User: The target is the bacterial ribonuclease VapC: MIILDTNVLSELIRVEADPRVVAWMDVQPRQSLATTAVTKAELLFGVERLADGKRKAALTQLVAAILERFAERVLPFTEADAASYAGIVAGRVRIGRPILPLDAQIAAIALSRGAAVATRDGDFEGCGVELINPWST
The starting binder is: ASLWAEYRSELSSPAKDEGGSDKEMKDVLKEIVKSVKEEVSDSDDTSDVSPLINIVPEVLEDDDFSIEDIKEFFSAAFFLIFLSRKDPA

Computed backbone of the complex, before any changes:
């Protein structure tokens, strides 16, 4: 199972998506891909904040359709992830590299399930989670 | 490369002639929609390409959308083709 972070999903919607990310995605079994409720909230916020009109209406329908294709593979942050979250945040503080709370929730979801995280940057380093960088593969 | 990746690459292709680049892009996108519609007419399941059939063709005929808006809508629709592929069980 590979959890796509918000930056990977946003990249694949962009017109000028990096060809390396597209090529990486193209070879992935669809069933191996998941996202999180955190990422869903961020994508829905991205369209909700747009000015009312035809563009917002079209993008809202398209984003909703994309998220529907994940369905049961939109993984929640639950009480079962709480210990993983605490360990990740404390571990990152100890090495002087604090993690953003939303990223720590994604990392905790991944750690609890033994899933990898697809991400671009060092945001998830030192969390004990397997990382895949679609931009450098 | 799979069809969605090939379709996406058309969004970045430069126009052959400078003076008609937006019209040429719209013509390419219309041909993609036509190809998808023909492929679907040979299938019982249309749910995986519904946004290409129902949402994005209408934006091609709406002068209120810029070419950048249209490309963004089609980029999302092409990703839906990928997400709608059937993997082996």
């Amino acid at each position: 199972m590979i959890i796509l972070d918000t930056n990977v999903l946003s990249e694949l919607i962009r017109v000028e998506a990096d060809p390396r990310v597209v090529a990486w995605m193209d070879v992935q079994p669809r069933q191996s891909l998941a996202t999180t409720a955190v990422t869903k909230a961020e994508l829905l916020f991205g369209v909700e904040r747009l000015a009312d009109g035809k563009r917002k209406a079209a993008l809202t329908q398209l984003v909703a359709a994309i998220l529907e294709r994940f369905a049961e593979r939109v993984l929640p942050f639950t009480e079962a992830d709480a210990a993983s979250y605490a360990g990740i945040v404390a571990g990152r503080v100890r090495i002087g590299r604090p993690i953003l709370p939303l990223d720590a929730q994604i990392a905790a979801i991944a750690l609890s399930r033994g899933a990898a995280v697809a991400t671009r940057d060092g945001d998830f380093e030192g969390c004990g989670v397997e990382l895949i960088n679609p931009w450098s593969t | 490369a799979s069809l969605w990746a090939e379709y996406r690459s058309e969004l970045s292709s430069p126009a052959k002639d400078e003076g008609g680049s937006d019209k040429e892009m719209k013509d390419v996108l219309k041909e993609i929609v036509k190809s998808v519609k023909e492929e679907v007419s040979d299938s019982d399941d249309t749910s995986d390409v519904s946004p290409l059939i129902n949402i994005v063709p209408e934006v091609l005929e709406d002068d209120d959308f810029s070419i950048e808006d249209i490309k963004e809508f089609f980029s999302a629709a092409f990703f839906l083709i990928f997400l709608s592929r059937k993997d082996p069980a």

Expert: All structures and binding changes here are computed predictions, not observations.

User: The first design swaps binder phenylalanine 79 to tyrosine and leucine 80 to isoleucine. Phe79 touches target Leu9, Leu12 and Ile66; Leu80 touches target Ala65 and Ile66. Would it bind better or worse than the start?

Expert: Far worse, by prediction, so the start remains the best design so far. No reliable complex emerges, perhaps because tyrosine's hydroxyl suits that hydrophobic patch poorly.

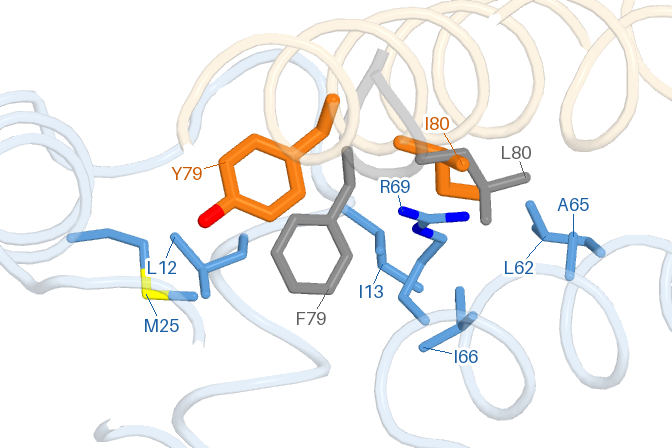
Phenylalanine 79 to tyrosine and leucine 80 to isoleucine, old side chains gray and new orange, with target residues including Leu12 and Ile66 blue. The close-ups each come from a single predicted structure, whose polar contacts are dashed; only those that persist from model to model count as bonds in the text.

User: What do leucine 80 to tyrosine and arginine 85 to isoleucine do to complex formation? The arginine salt-bridges target Asp26.

Expert: It is predicted to be about the same, so neither swap stays. Tyrosine additionally reaches target Arg69, while the lost bridge seems dispensable or compensated.

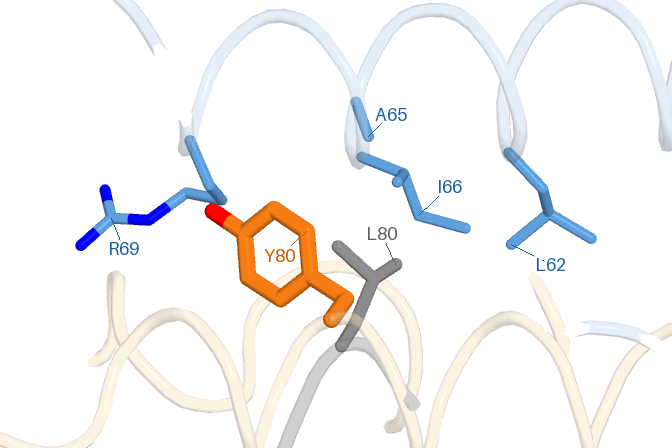
Leucine 80 to tyrosine, near target Ala65 and Arg69.

User: Would leucine 83 to phenylalanine and aspartate 87 to serine alter binding? The leucine contacts target Ile66, Arg69 and Phe70; the aspartate hydrogen-bonds the target backbone at Arg30 and Gln31.

Expert: Yes, predicted binding is much weaker, with no dependable placement. The ring may not fit, or serine may be too short.

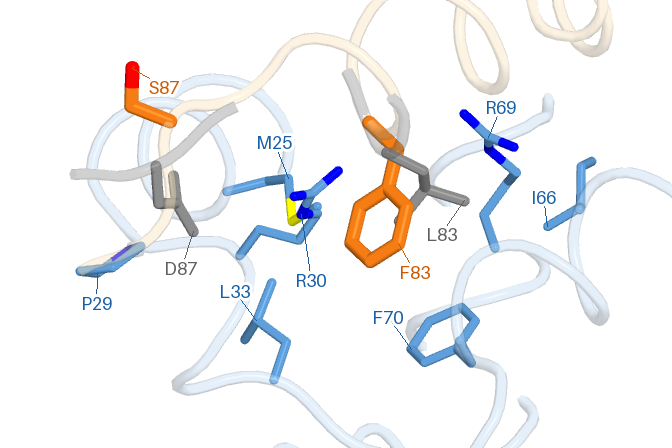
Leucine 83 to phenylalanine and aspartate 87 to serine, near target Arg30 and Phe70.

User: Is binding gained or reduced with leucine 11 to glutamine and aspartate 48 to glutamate? The originals graze target Val15 and Arg69, respectively.

Expert: Greatly reduced, the prediction says. Glutamine still grazes and glutamate has no steady partner, which hardly explains the drop, though hydrogen bonds to target Asp26 and Ile13 disappear elsewhere.

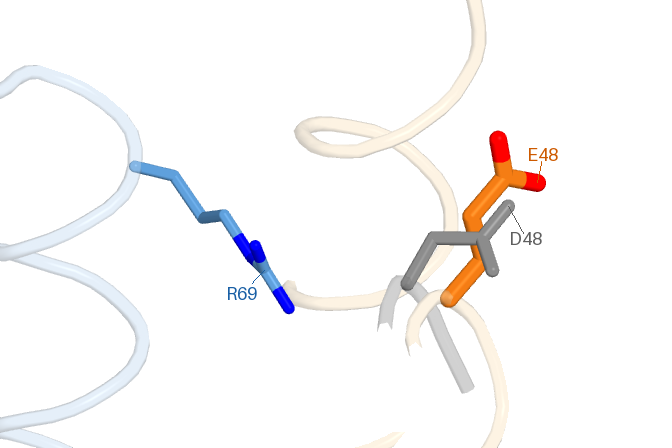
Aspartate 48 to glutamate, near target Arg69.

User: Do glutamate 72 to serine and phenylalanine 73 to tryptophan enhance binding? The glutamate salt-bridges target Arg55; the phenylalanine lies against target Arg55, Ala58, Leu59 and Leu62.

Expert: No, computed binding falls sharply, and the complex becomes uncertain. Tryptophan may crowd the target helix, while serine probably cannot reach it.

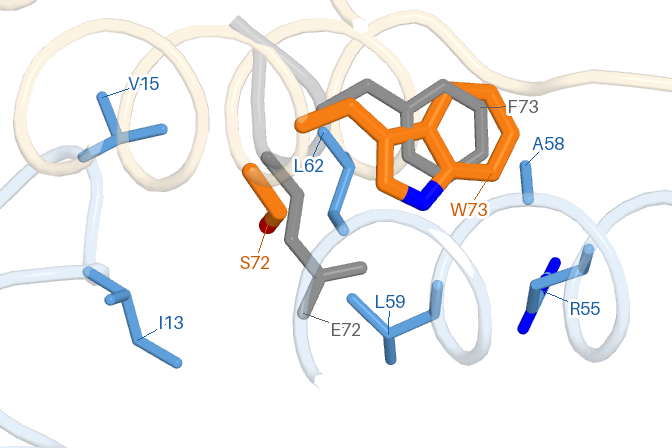
Glutamate 72 to serine and phenylalanine 73 to tryptophan, near target Arg55 and Leu59.

User: I'm considering ordering arginine 8 to isoleucine with aspartate 87 to glutamine. The arginine hydrogen-bonds the target backbone at Leu12 and Arg14. Better or worse?

Expert: Far worse, as modelled. Isoleucine cannot make those bonds, and glutamine keeps only the one to target Arg30; either loss could matter.

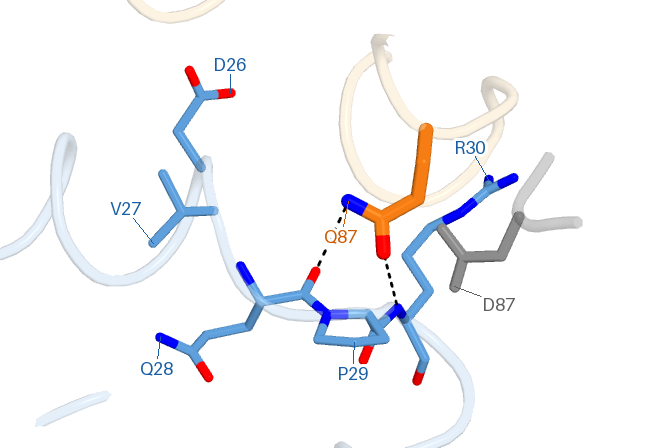
Aspartate 87 to glutamine, near target Pro29 and Arg30, with the old binder overlaid on the new pose.

User: Would phenylalanine 65 to methionine with leucine 83 to methionine bind better or worse? The phenylalanine rests on target Lys54 and Arg55.

Expert: Worse, by prediction. Binder Met65 only brushes target Arg55, and binder Met83 loses target Ile66. These flexible chains probably pack less snugly.

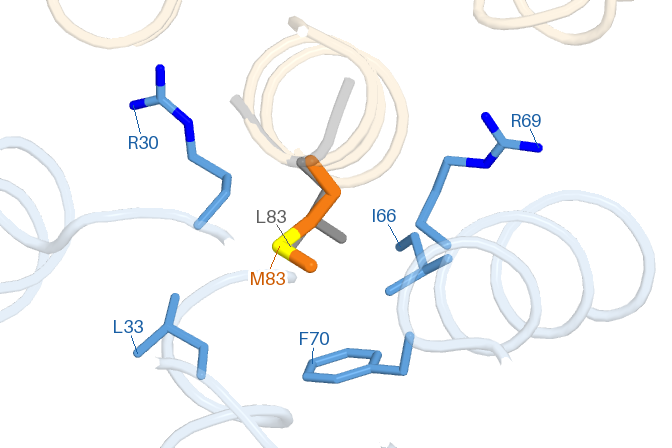
Leucine 83 to methionine, near target Ile66 and Phe70.

User: Predict the effect of serine 75 to alanine and leucine 83 to arginine. The serine hydrogen-bonds the target backbone at Ile13 and Arg14.

Expert: Complex formation is predicted to be strongly disfavored. No convincing arrangement appears, possibly because the swap puts a positive charge on a hydrophobic patch flanked by target arginines.

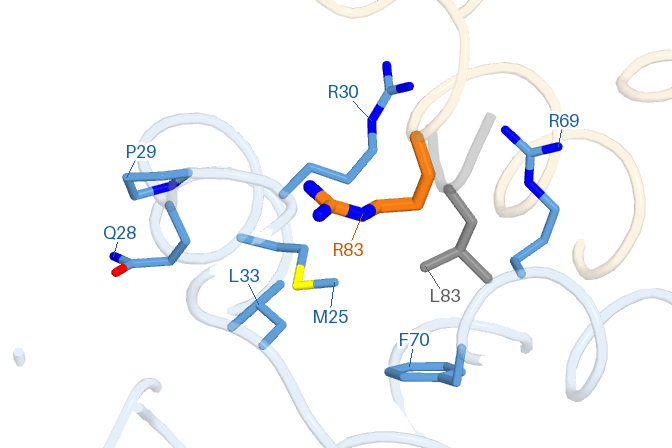
Leucine 83 to arginine, near target Arg30, Arg69 and Phe70.

User: Would aspartate 69 to glycine and glutamate 72 to lysine change binding? Both originals salt-bridge target Arg55.

Expert: Yes, it is expected to be much weaker, and the binder's position is unresolved. Lysine may repel that arginine, and glycine may loosen the binder's helix.

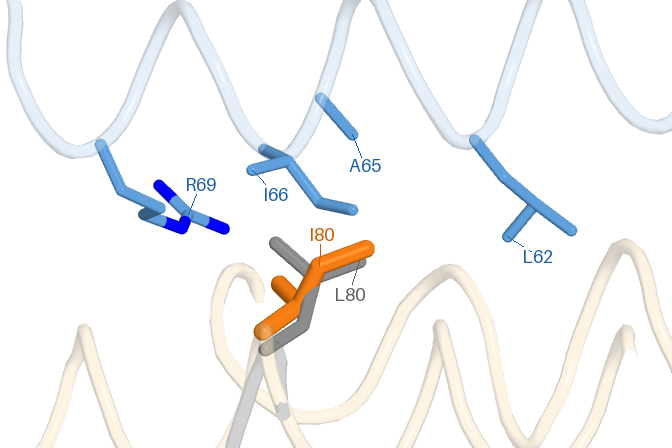
Leucine 80 to isoleucine, a swap in the design discussed next, near target Leu62 and Ile66.



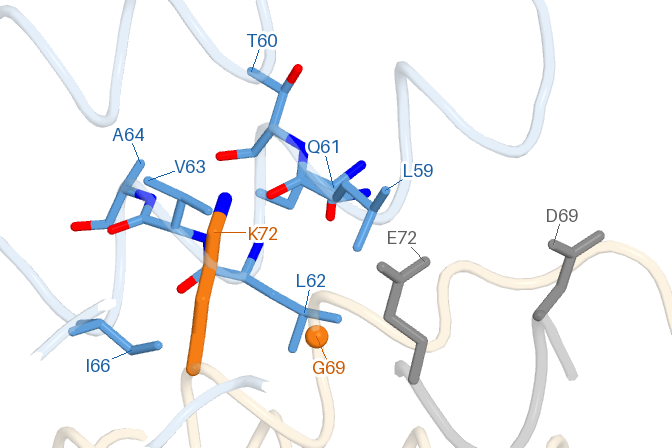
Aspartate 69 to glycine and glutamate 72 to lysine, overlaid on the earlier pose, with target Leu59 and Leu62.

User: Going back one design, is binding gained or reduced with tryptophan 4 to phenylalanine and leucine 80 to isoleucine? The tryptophan covers target Val22 and Met25 and hydrogen-bonds target Asp26.

Expert: Reduced, as computed. Phenylalanine meets target Leu12 and Val22 but loses the other partners, which may outweigh isoleucine's added contacts with target Leu62 and Arg69.

User: Does serine 75 to alanine with leucine 80 to isoleucine enhance binding?

Expert: No, predicted binding is essentially unaltered, and the start stays best. Isoleucine keeps leucine's partners, while alanine loses the hydrogen bonds. This suggests that the accompanying swaps drive the earlier drops involving these two.

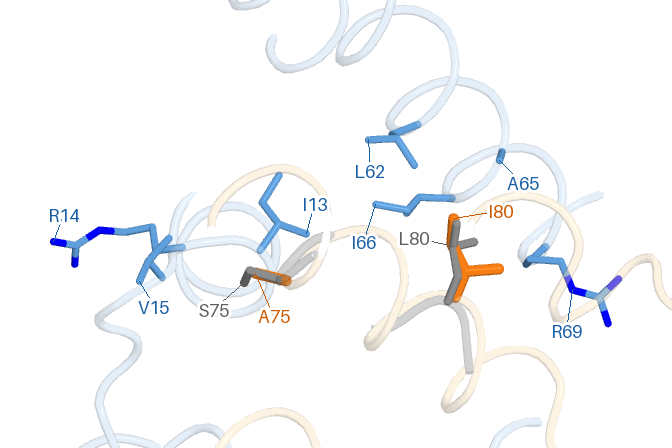
Serine 75 to alanine and leucine 80 to isoleucine, near target Ile13 and Ile66.

User: Is isoleucine 55 to histidine with aspartate 87 to tyrosine worth ordering? The isoleucine touches target Gln61.

Expert: Modelled binding drops. Histidine hydrogen-bonds that glutamine, but tyrosine trades aspartate's bonds to the target backbone for packing on target Arg30 and Leu33, possibly a poor exchange.

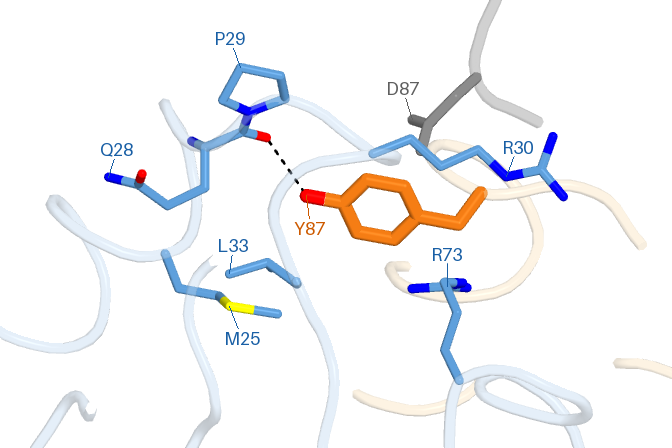
Aspartate 87 to tyrosine, near target Arg30 and Leu33, with the old binder overlaid on the new pose.

User: Would serine 75 to valine with serine 84 to tyrosine bind better or worse? Binder Ser84 hydrogen-bonds target Arg69.

Expert: Neither; predicted binding is about the same, so neither swap stays. Valine rests against target Ile13, Arg14 and Val15, and tyrosine against target Arg69. Packing may offset the lost hydrogen bonds.

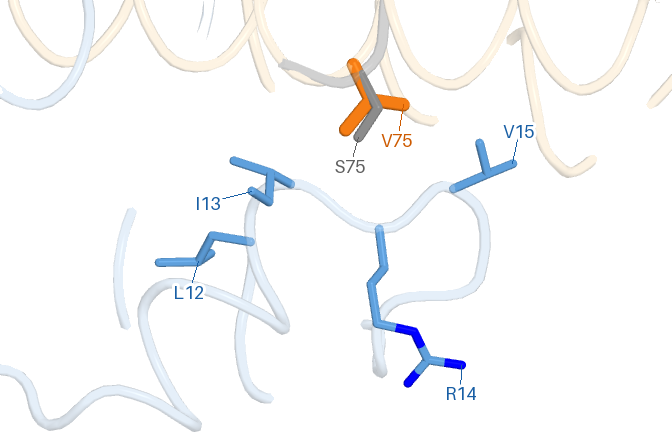
Serine 75 to valine, near target Ile13 and Val15.

User: How do glutamate 72 to glutamine and alanine 76 to methionine affect complex formation? The glutamate pairs with target Arg55; the alanine touches only target Leu62.

Expert: It is predicted to be favored, making this the best design so far. Glutamine gives up the salt bridge and hydrogen-bonds the backbone of target Ile13. Methionine reaches target Ile13, Leu59, Leu62, Val63 and Ile66, plausibly filling a hydrophobic hollow, though either swap could contribute.

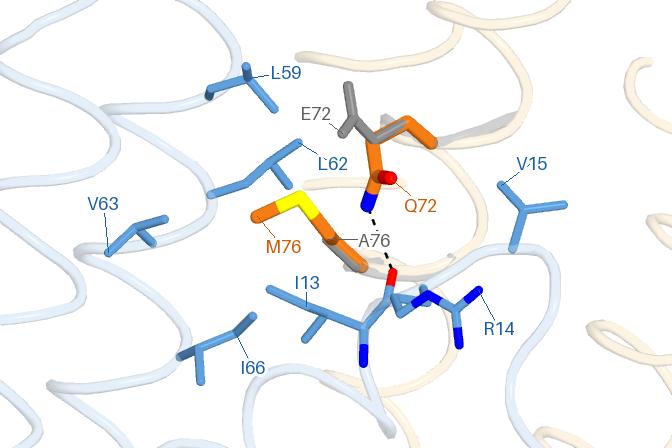
Glutamate 72 to glutamine and alanine 76 to methionine, near target Ile13 and Leu62.

User: From there, would glutamine 72 to tyrosine and serine 75 to glutamine alter binding? Both originals hydrogen-bond the backbone of target Ile13.

Expert: Yes, computed binding is far weaker, with no trustworthy pose. Two larger side chains may not fit so close to the target backbone.

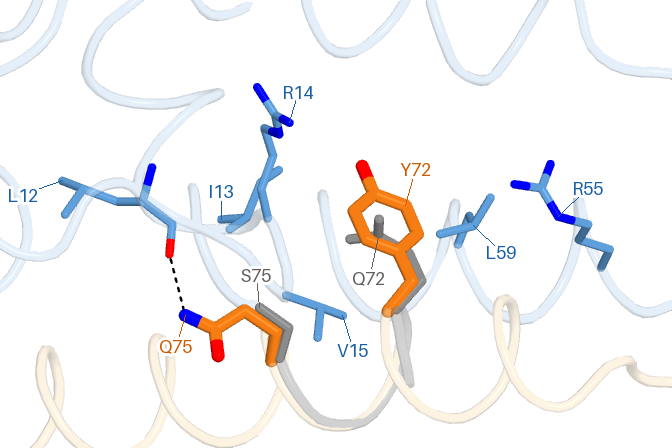
Glutamine 72 to tyrosine and serine 75 to glutamine, near target Ile13 and Arg14.

User: Is binding gained or reduced with alanine 5 to valine and isoleucine 55 to leucine? The alanine skims target Val22 and Asp26; the isoleucine contacts target Gln61.

Expert: Gained, by prediction, and both swaps carry forward. Valine sits more firmly on alanine's partners, and leucine adds target Leu62. Closer packing at either site could explain it.

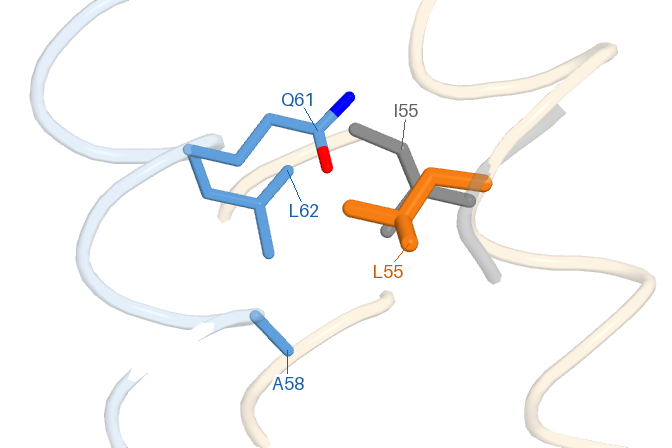
Isoleucine 55 to leucine, near target Gln61 and Leu62.

User: Do tryptophan 4 to phenylalanine and serine 75 to alanine enhance binding? The originals still hydrogen-bond target Asp26 and the target backbone, respectively.

Expert: No, they reduce predicted binding. Both replacements keep the packing but lose the hydrogen bonds. Since this alanine is tolerated in an earlier design, losing tryptophan seems the likelier cause.

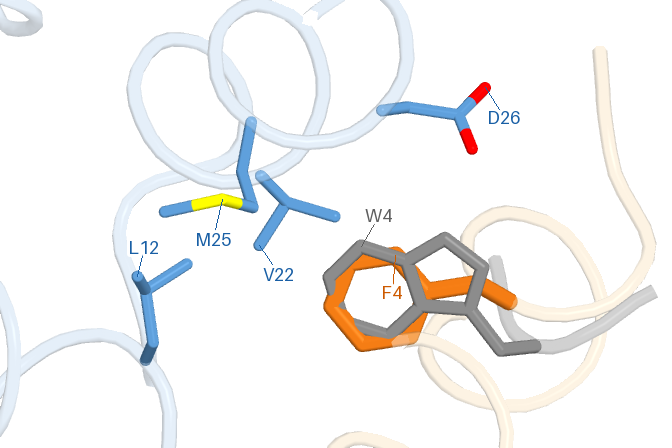
Tryptophan 4 to phenylalanine, near target Val22 and Asp26.

User: I might order aspartate 48 to alanine with alanine 77 to leucine. The originals just brush target Arg69 and Leu62, respectively. Better or worse?

Expert: Better; modelled binding improves, and both swaps stay. The new alanine rests on target Arg69, while leucine remains peripheral. Binder Leu52 now meets target Gln61 and Leu62, so the benefit may be indirect.

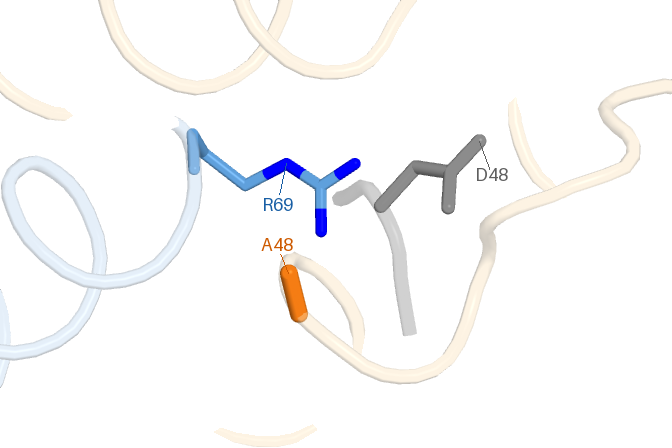
Aspartate 48 to alanine, near target Arg69, with the old binder overlaid on the new pose.

User: Would leucine 55 to valine with serine 75 to glycine bind better or worse than the best design so far? The leucine now touches target Ala58, and the serine retains its hydrogen bonds.

Expert: Worse, as predicted. Both replacements scarcely reach the target, and glycine may also destabilize its helix.

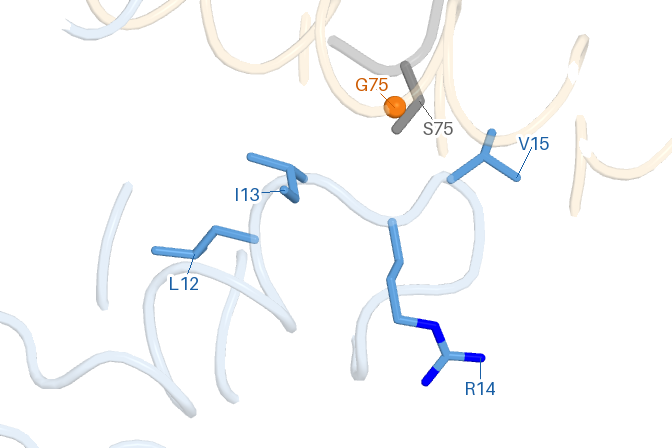
Serine 75 to glycine, near target Ile13 and Arg14.

User: Which design is best overall?

Expert: The one carrying Val5, Ala48, Leu55, Gln72, Met76 and Leu77, predicted to bind far better than the start: ASLWVEYRSELSSPAKDEGGSDKEMKDVLKEIVKSVKEEVSDSDDTSAVSPLINLVPEVLEDDDFSIEDIKQFFSMLFFLIFLSRKDPA

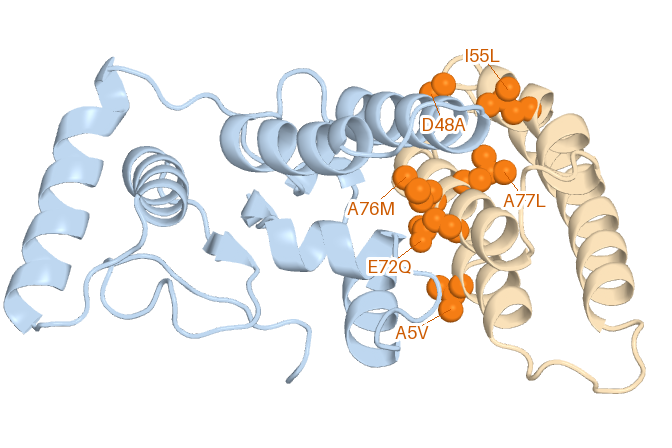
The final complex, target pale blue and binder pale orange, with changed side chains as orange spheres.

User: What does this target want from a binder?

Expert: The predictions favor a hydrophobic helix face, binder Phe73, Met76, Phe79, Leu80 and Leu83, against the surface around target Ile13, Leu62, Ile66 and Phe70. Modest nonpolar residues at binder positions 5, 48 and 55 extend the packing.

Around that core they favor polar anchors: binder Trp4 on target Asp26, binder Arg8, Gln72 and Ser75 on the backbone of target Ile13 and Arg14, and binder Asp87 at target Arg30 and Gln31. Acidic residues such as binder Asp62 and Asp69 complement target Lys54 and Arg55.

They disfavor designs with bigger rings at binder positions 73 or 79, lysine at 72, glycine in the main helix, or replacements for Trp4, Arg8, Phe65, Leu83 or Asp87. Because the swaps come in pairs, each individual preference remains an inference.